Student: What surface does this minibinder cover on its target, a bacterial PAS domain S-box protein?

Target: MAEPALVFAEPSGVVRIWNSGAESLFGHPAAEAIGQTLDLIVPPDYRERHWAGYRAAMAASDGNIDHASFNIPALHRDGTVMRVEVRLLVLHDSRNRVAGAMAVFSADEETAPSLPRL

Starting binder: MEVKFYVRAYIKDEDGDYILLIVKKDDGFYLQAVPVDDEEVKKKDPEKIKKYVKKEYEKNKEKFKKLSNKITEEEAKAIAKALKELGLDYIDEL

A model of the two together, with the target as the first chain:
Amino acid sequence: MAEPALVFAEPSGVVRIWNSGAESLFGHPAAEAIGQTLDLIVPPDYRERHWAGYRAAMAASDGNIDHASFNIPALHRDGTVMRVEVRLLVLHDSRNRVAGAMAVFSADEETAPSLPRL
Amino acid sequence: MEVKFYVRAYIKDEDGDYILLIVKKDDGFYLQAVPVDDEEVKKKDPEKIKKYVKKEYEKNKEKFKKLSNKITEEEAKAIAKALKELGLDYIDEL
């Protein structure tokens, strides 16, 4: 049973949480990943779209919204590009200020509904 | 059944710190963030963190209902494990 990969990033995109599942999936030890931006796992040709979507998510009003999974390209430490399923949980604090996002990654065996791929 | 708080983390950043809460309610688990404004809470004393979180929850009860992200039990377990491995876990229940 594979442990889900967890990545928490600040609104700026700086990584603050990187669990053992993320180490296994992406190949980066936590000590290397924490403090880096999400560019660490975003293929170069996808970065513009990624940051546009991320900034939009950080700016959006929060609500009790169904959090569907997305299939996106991701960059492994060894330079290969893989497909991952991600469930993005945008967190606002008790004063309704965006605190960042927890991303829950699953291996490419997910059967979750697909949203438009970018 | 009462609402249970699993206070599992302190995330440090340059402009402020957050405590991540996993809240168990009758209808499932929720992930929430609480800002840390109190310099005594930043000393990571579990009893002070517990008191602060309880105060923030009671003060902001209705906002927590609207702002929290509902998560699965498996997600809650994985998040709790990750926070514990980072050494940020001080409180199991309030």

Tutor: Mostly strands, bearing hydrophobic target residues L6, F8, I17, L89, L91 and M102. Around them lie the charged E3, E10 and R87 and a polar loop containing D93, S94 and R95. All structures and binding outcomes here are computed estimates, and none has been measured.

Student: Is predicted binding diminished by the binder mutation K66L?

Tutor: Yes, diminished. K66, in the second helix, only grazes target D62, G63 and N64. Leucine makes no lasting contact, and the binder sits differently, so the cause is hard to localise.

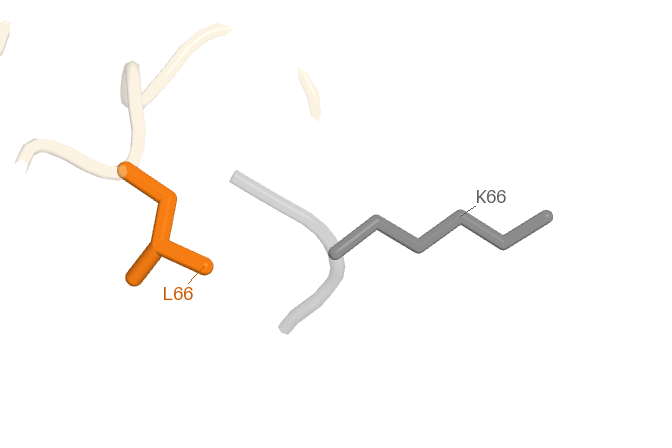
K66L with the old binder overlaid on the new pose, in the close-up colours of gray for old side chains, orange for new and blue for target residues, none being near enough here. Only one of the repeated predictions is pictured each time, with dashes for its possible hydrogen bonds; the text goes by what most predictions agree on, which may be fewer bonds.

Student: Would you keep or drop K65H with K66L?

Tutor: Either way; predicted binding doesn't shift. Position 65 stays off the target, L66 brushes target G63 and N64, and binder I11 loses target F8. These contacts don't explain why the pair fares better than K66L alone. The start remains the running best.

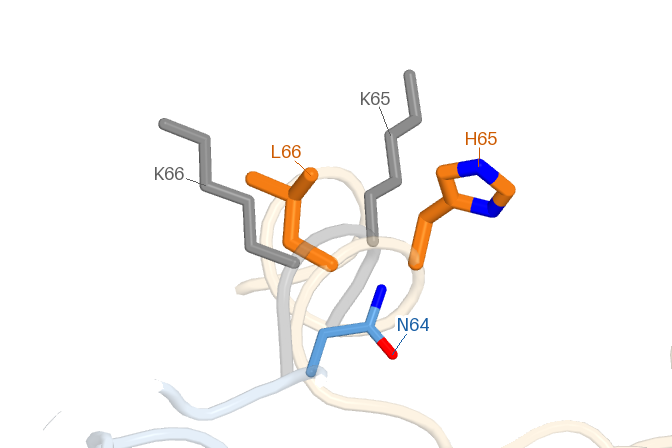
K65H and K66L near target N64.

Student: Is complex formation favoured or disfavoured by I11L?

Tutor: Neither, in the prediction. This first-strand position loses its packing against target F8, R16 and I17, but binder Y10 picks up F8 and R16, perhaps compensating.

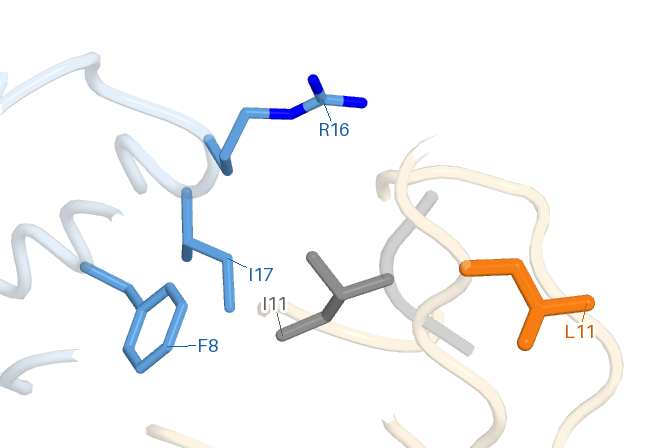
I11L with target F8, R16 and I17.

Student: So if I introduce D13L, does predicted binding go down?

Tutor: No, it goes up. Aspartate on the first strand sits near target E10, negative beside negative. Leucine packs against target F8, E10, R16 and A99, and binder E14 gains a backbone hydrogen bond to E10, despite their like charges. Trading repulsion for packing probably outweighs the contacts that binder I11 and A33 give up. This mutant becomes the running best.

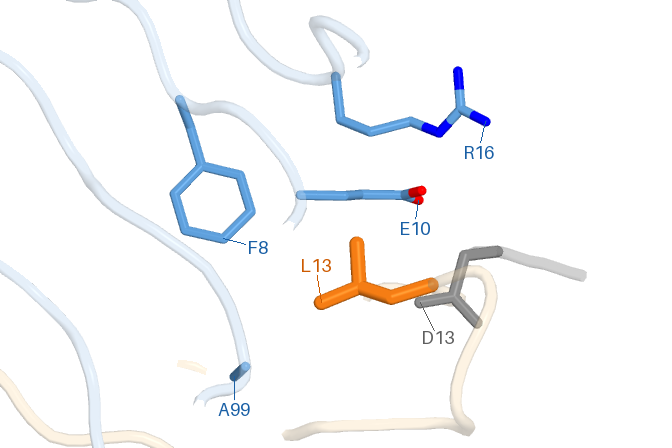
D13L with target F8, E10, R16 and A99.

Student: Does L20E diminish modelled binding?

Tutor: No, it is undiminished, though no better. On the second strand, leucine just skims target I17 and L91, and glutamate skims those plus F8 and M102. Such loose contact may be why a charge is tolerated near hydrophobic residues.

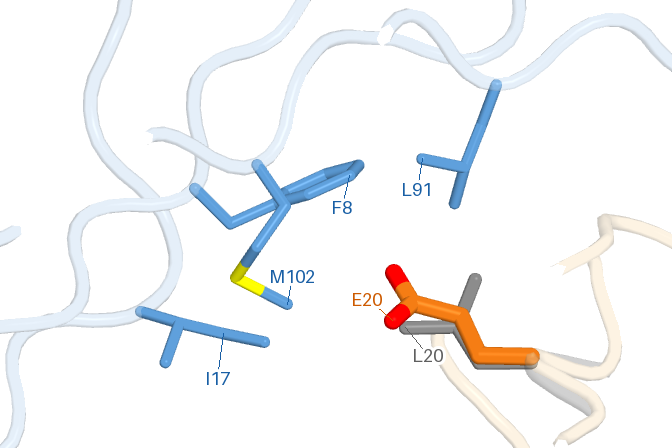
L20E with target F8, I17, L91 and M102.

Student: Would you keep I11M or drop it?

Tutor: Either way; computed binding is about level. Flexible methionine retains target I17 and also reaches F8, without evident benefit, so I11 stays.

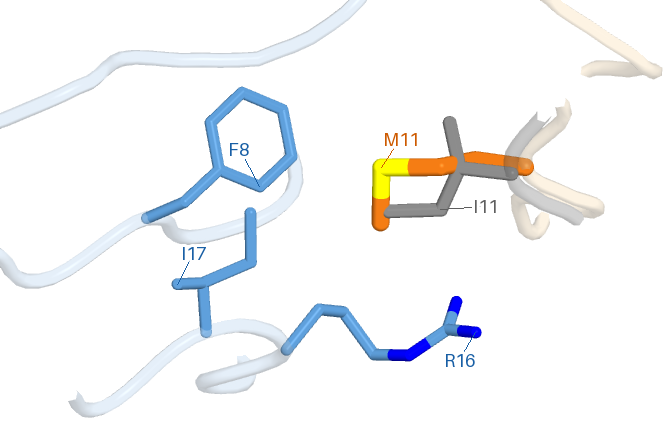
I11M with target F8, R16 and I17.

Student: Do S68F and N69D together favour complex formation?

Tutor: They are predicted to disfavour it. In this binder loop, S68 grazes target N64, while phenylalanine finds no stable partner. N69 hydrogen-bonds to the backbone of target V90; aspartate loses that bond and rests against L89. Its negative charge may be unwelcome near target D66, but either mutation could be responsible.

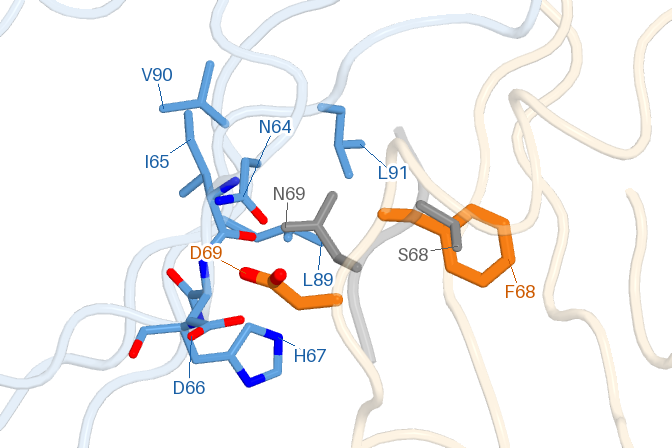
S68F and N69D with target N64, D66, L89 and V90.

Student: If I introduce I79L, does binding go down?

Tutor: No, it is predicted to rise. In the third helix, isoleucine packs against target L6 and M102; leucine holds both and adds I17. Binder L83 also gains I17, and A78 gains target E3. Branching farther from the backbone seems to fit this hydrophobic patch better. The running best now carries D13L and I79L.

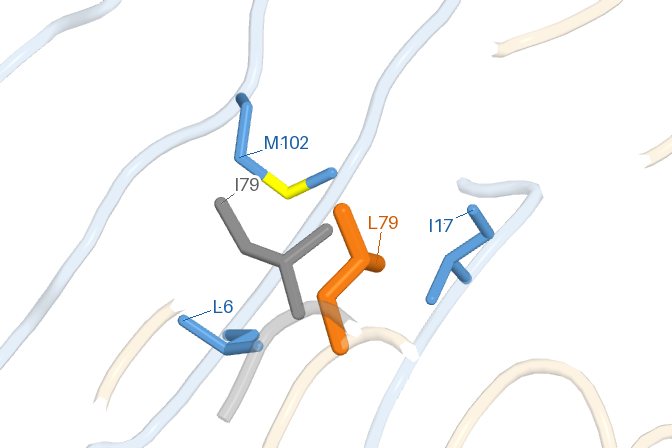
I79L with target L6, I17 and M102.

Student: Is expected binding diminished in the N69Q mutant?

Tutor: No, it is much the same. The longer amide preserves the L89 packing and V90 backbone bond on the target, adding L91 and a hydrogen bond to H67. The extra contacts bring no clear gain.

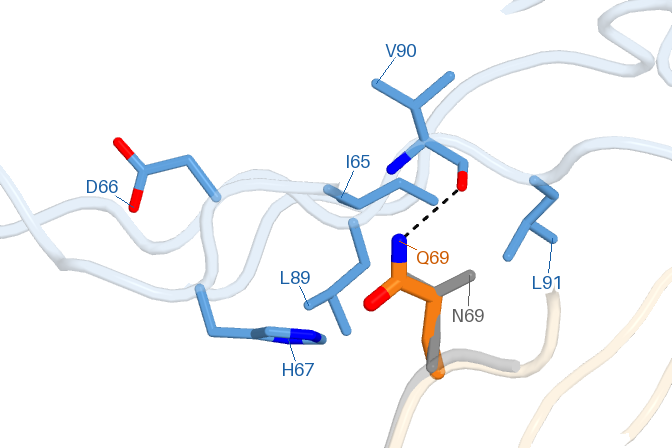
N69Q with target H67, L89, V90 and L91.

Student: Keep or drop N69V?

Tutor: Either way; the predicted binding holds. Valine cannot make the side-chain hydrogen bond to target V90, but packs against L89 and L91. That bond looks dispensable, so its loss alone is unlikely to explain the S68F and N69D result.

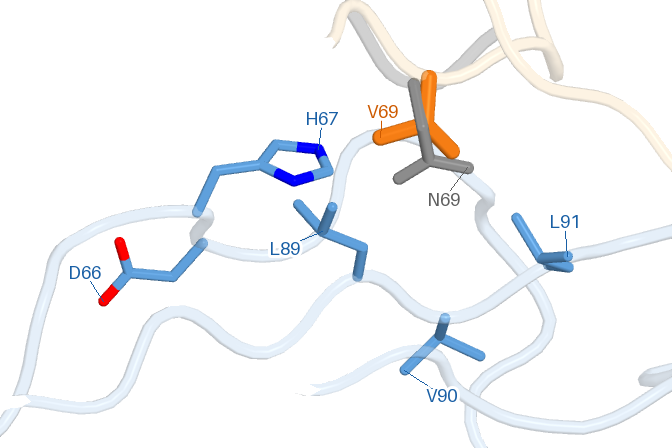
N69V with target L89, V90 and L91.

Student: Is the complex favoured or disfavoured by L88F?

Tutor: Neither, as modelled. The larger ring lets this loop position reach target I17, which leucine does not steadily touch. Binder L83 loses I17, however, so the changes may cancel.

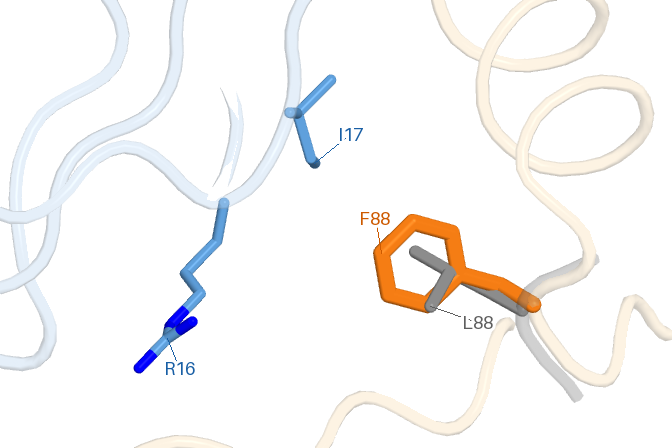
L88F with target R16 and I17.

Student: If I combine A33Y and L86F, does predicted binding go down?

Tutor: Yes, it drops sharply. On the third strand, alanine touches target L91; tyrosine adds F8, D93, A99 and a backbone hydrogen bond with S94. In the third helix, F86 retains target I17 but loses I34. Binder Y18 also loses its hydrogen bond to target D93, and L83 loses I17. The rings may crowd the interface, though neither can be blamed individually.

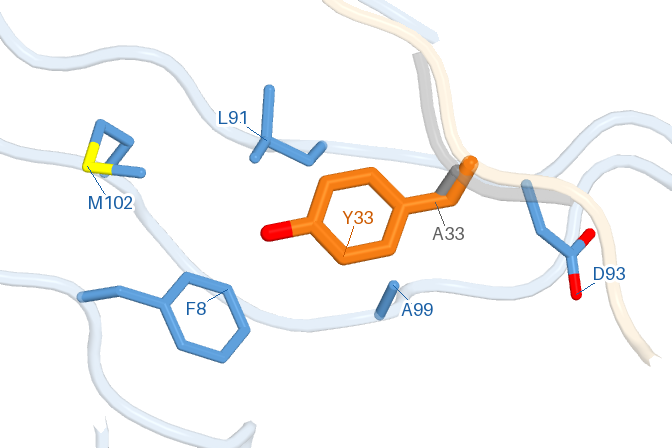
A33Y with target F8, L91, D93 and A99.

Student: Does K81F diminish binding?

Tutor: Yes, in the prediction. Lysine in the third helix forms a salt bridge with target E3, whereas phenylalanine has no lasting contact. Binder A78 and L83 also lose E3 and I17, respectively, suggesting that the charge pair helps seat this helix.

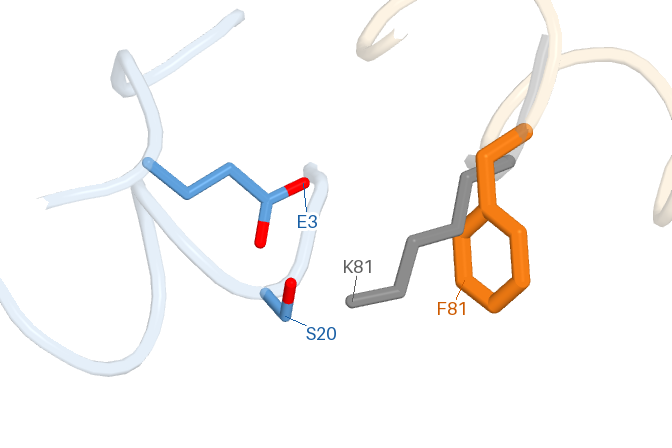
K81F with target E3 and S20.

Student: Would you keep P35A with N69K, or drop them?

Tutor: Keep them; predicted binding improves. Alanine on the third strand touches target D93, as proline does. Lysine gives up the bond to target V90, stays against L89 and forms a salt bridge with D66. Binder Q32 gains a hydrogen bond to the backbone of target H92, while Y18 loses its bond to D93. The charge pair is a plausible cause, but neither mutation is isolated. Both join the running best.

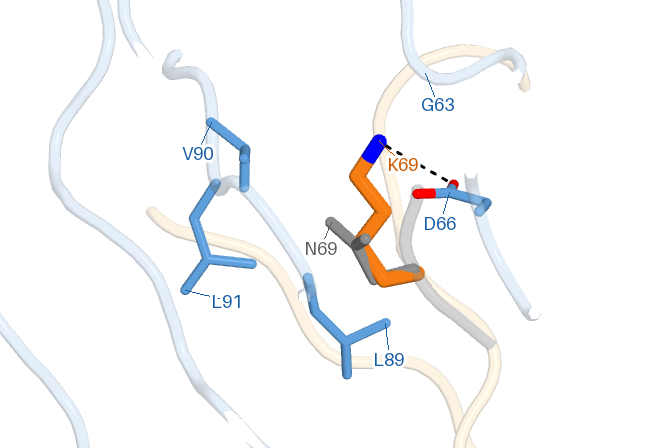
N69K with target D66, L89 and V90.

Student: Do I11L and F64N favour or disfavour complex formation?

Tutor: Neither; the computed result is similar. L11 loses target I17 and only brushes F8. In the second helix, asparagine gives up phenylalanine's packing on target S94, as does binder N60, but binder L67 gains D93 and S94, possibly filling in.

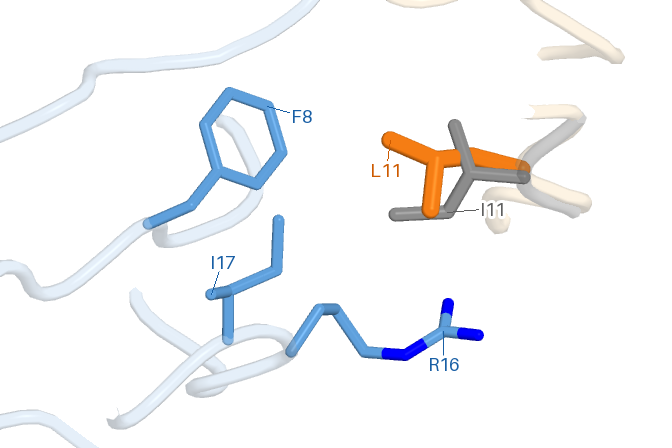
I11L with target F8, R16 and I17.

Student: And if I introduce only I11L into this running best, does binding go down?

Tutor: No, it is expected to hold steady. Packing on target I17 fades to a light touch there and at F8, and binder L13 loses target A99. Position 11 again appears forgiving.

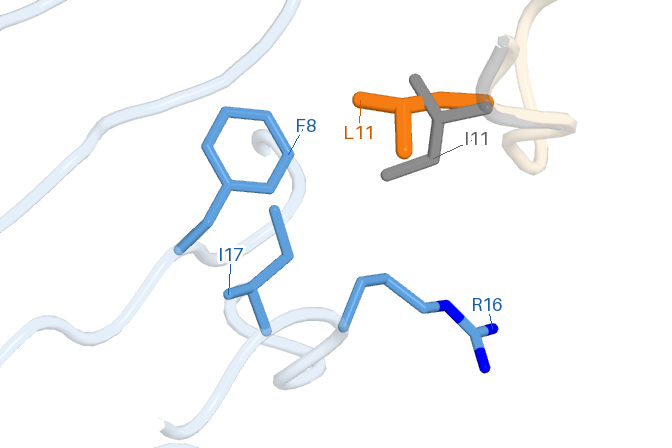
I11L on its own with target F8, R16 and I17.

Student: Which design is best overall?

Tutor: The one carrying D13L, P35A, N69K and I79L, predicted to bind far better than the start, with a confidently modelled interface.

Best binder: MEVKFYVRAYIKLEDGDYILLIVKKDDGFYLQAVAVDDEEVKKKDPEKIKKYVKKEYEKNKEKFKKLSKKITEEEAKALAKALKELGLDYIDEL

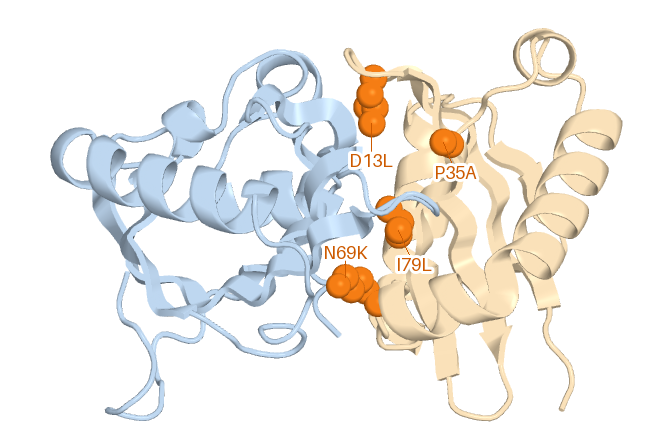
The final complex, with the target pale blue, the binder pale orange and the changed side chains as orange spheres.

Student: What does this target want from a binder?

Tutor: The predictions favour leucine at binder position 13, against target F8, E10, R16 and A99, and at 79, against L6, I17 and M102. Binder L31 and A33 cover target L91, while L83 and L86 pack on I17. Around that hydrophobic core they favour opposite charges: binder K81 with target E3 and, less certainly, K69 with D66, alongside A35. Binder E75 and D37 also pair with target R87 and R95, though neither is varied.

Positions 11, 20 and 88 tolerate the substitutions tried, without gain. The predictions argue against aspartate at 13, phenylalanine at 81, K66L alone, S68F with N69D, and especially A33Y with L86F, where bulkier side chains add contacts yet give much weaker modelled binding.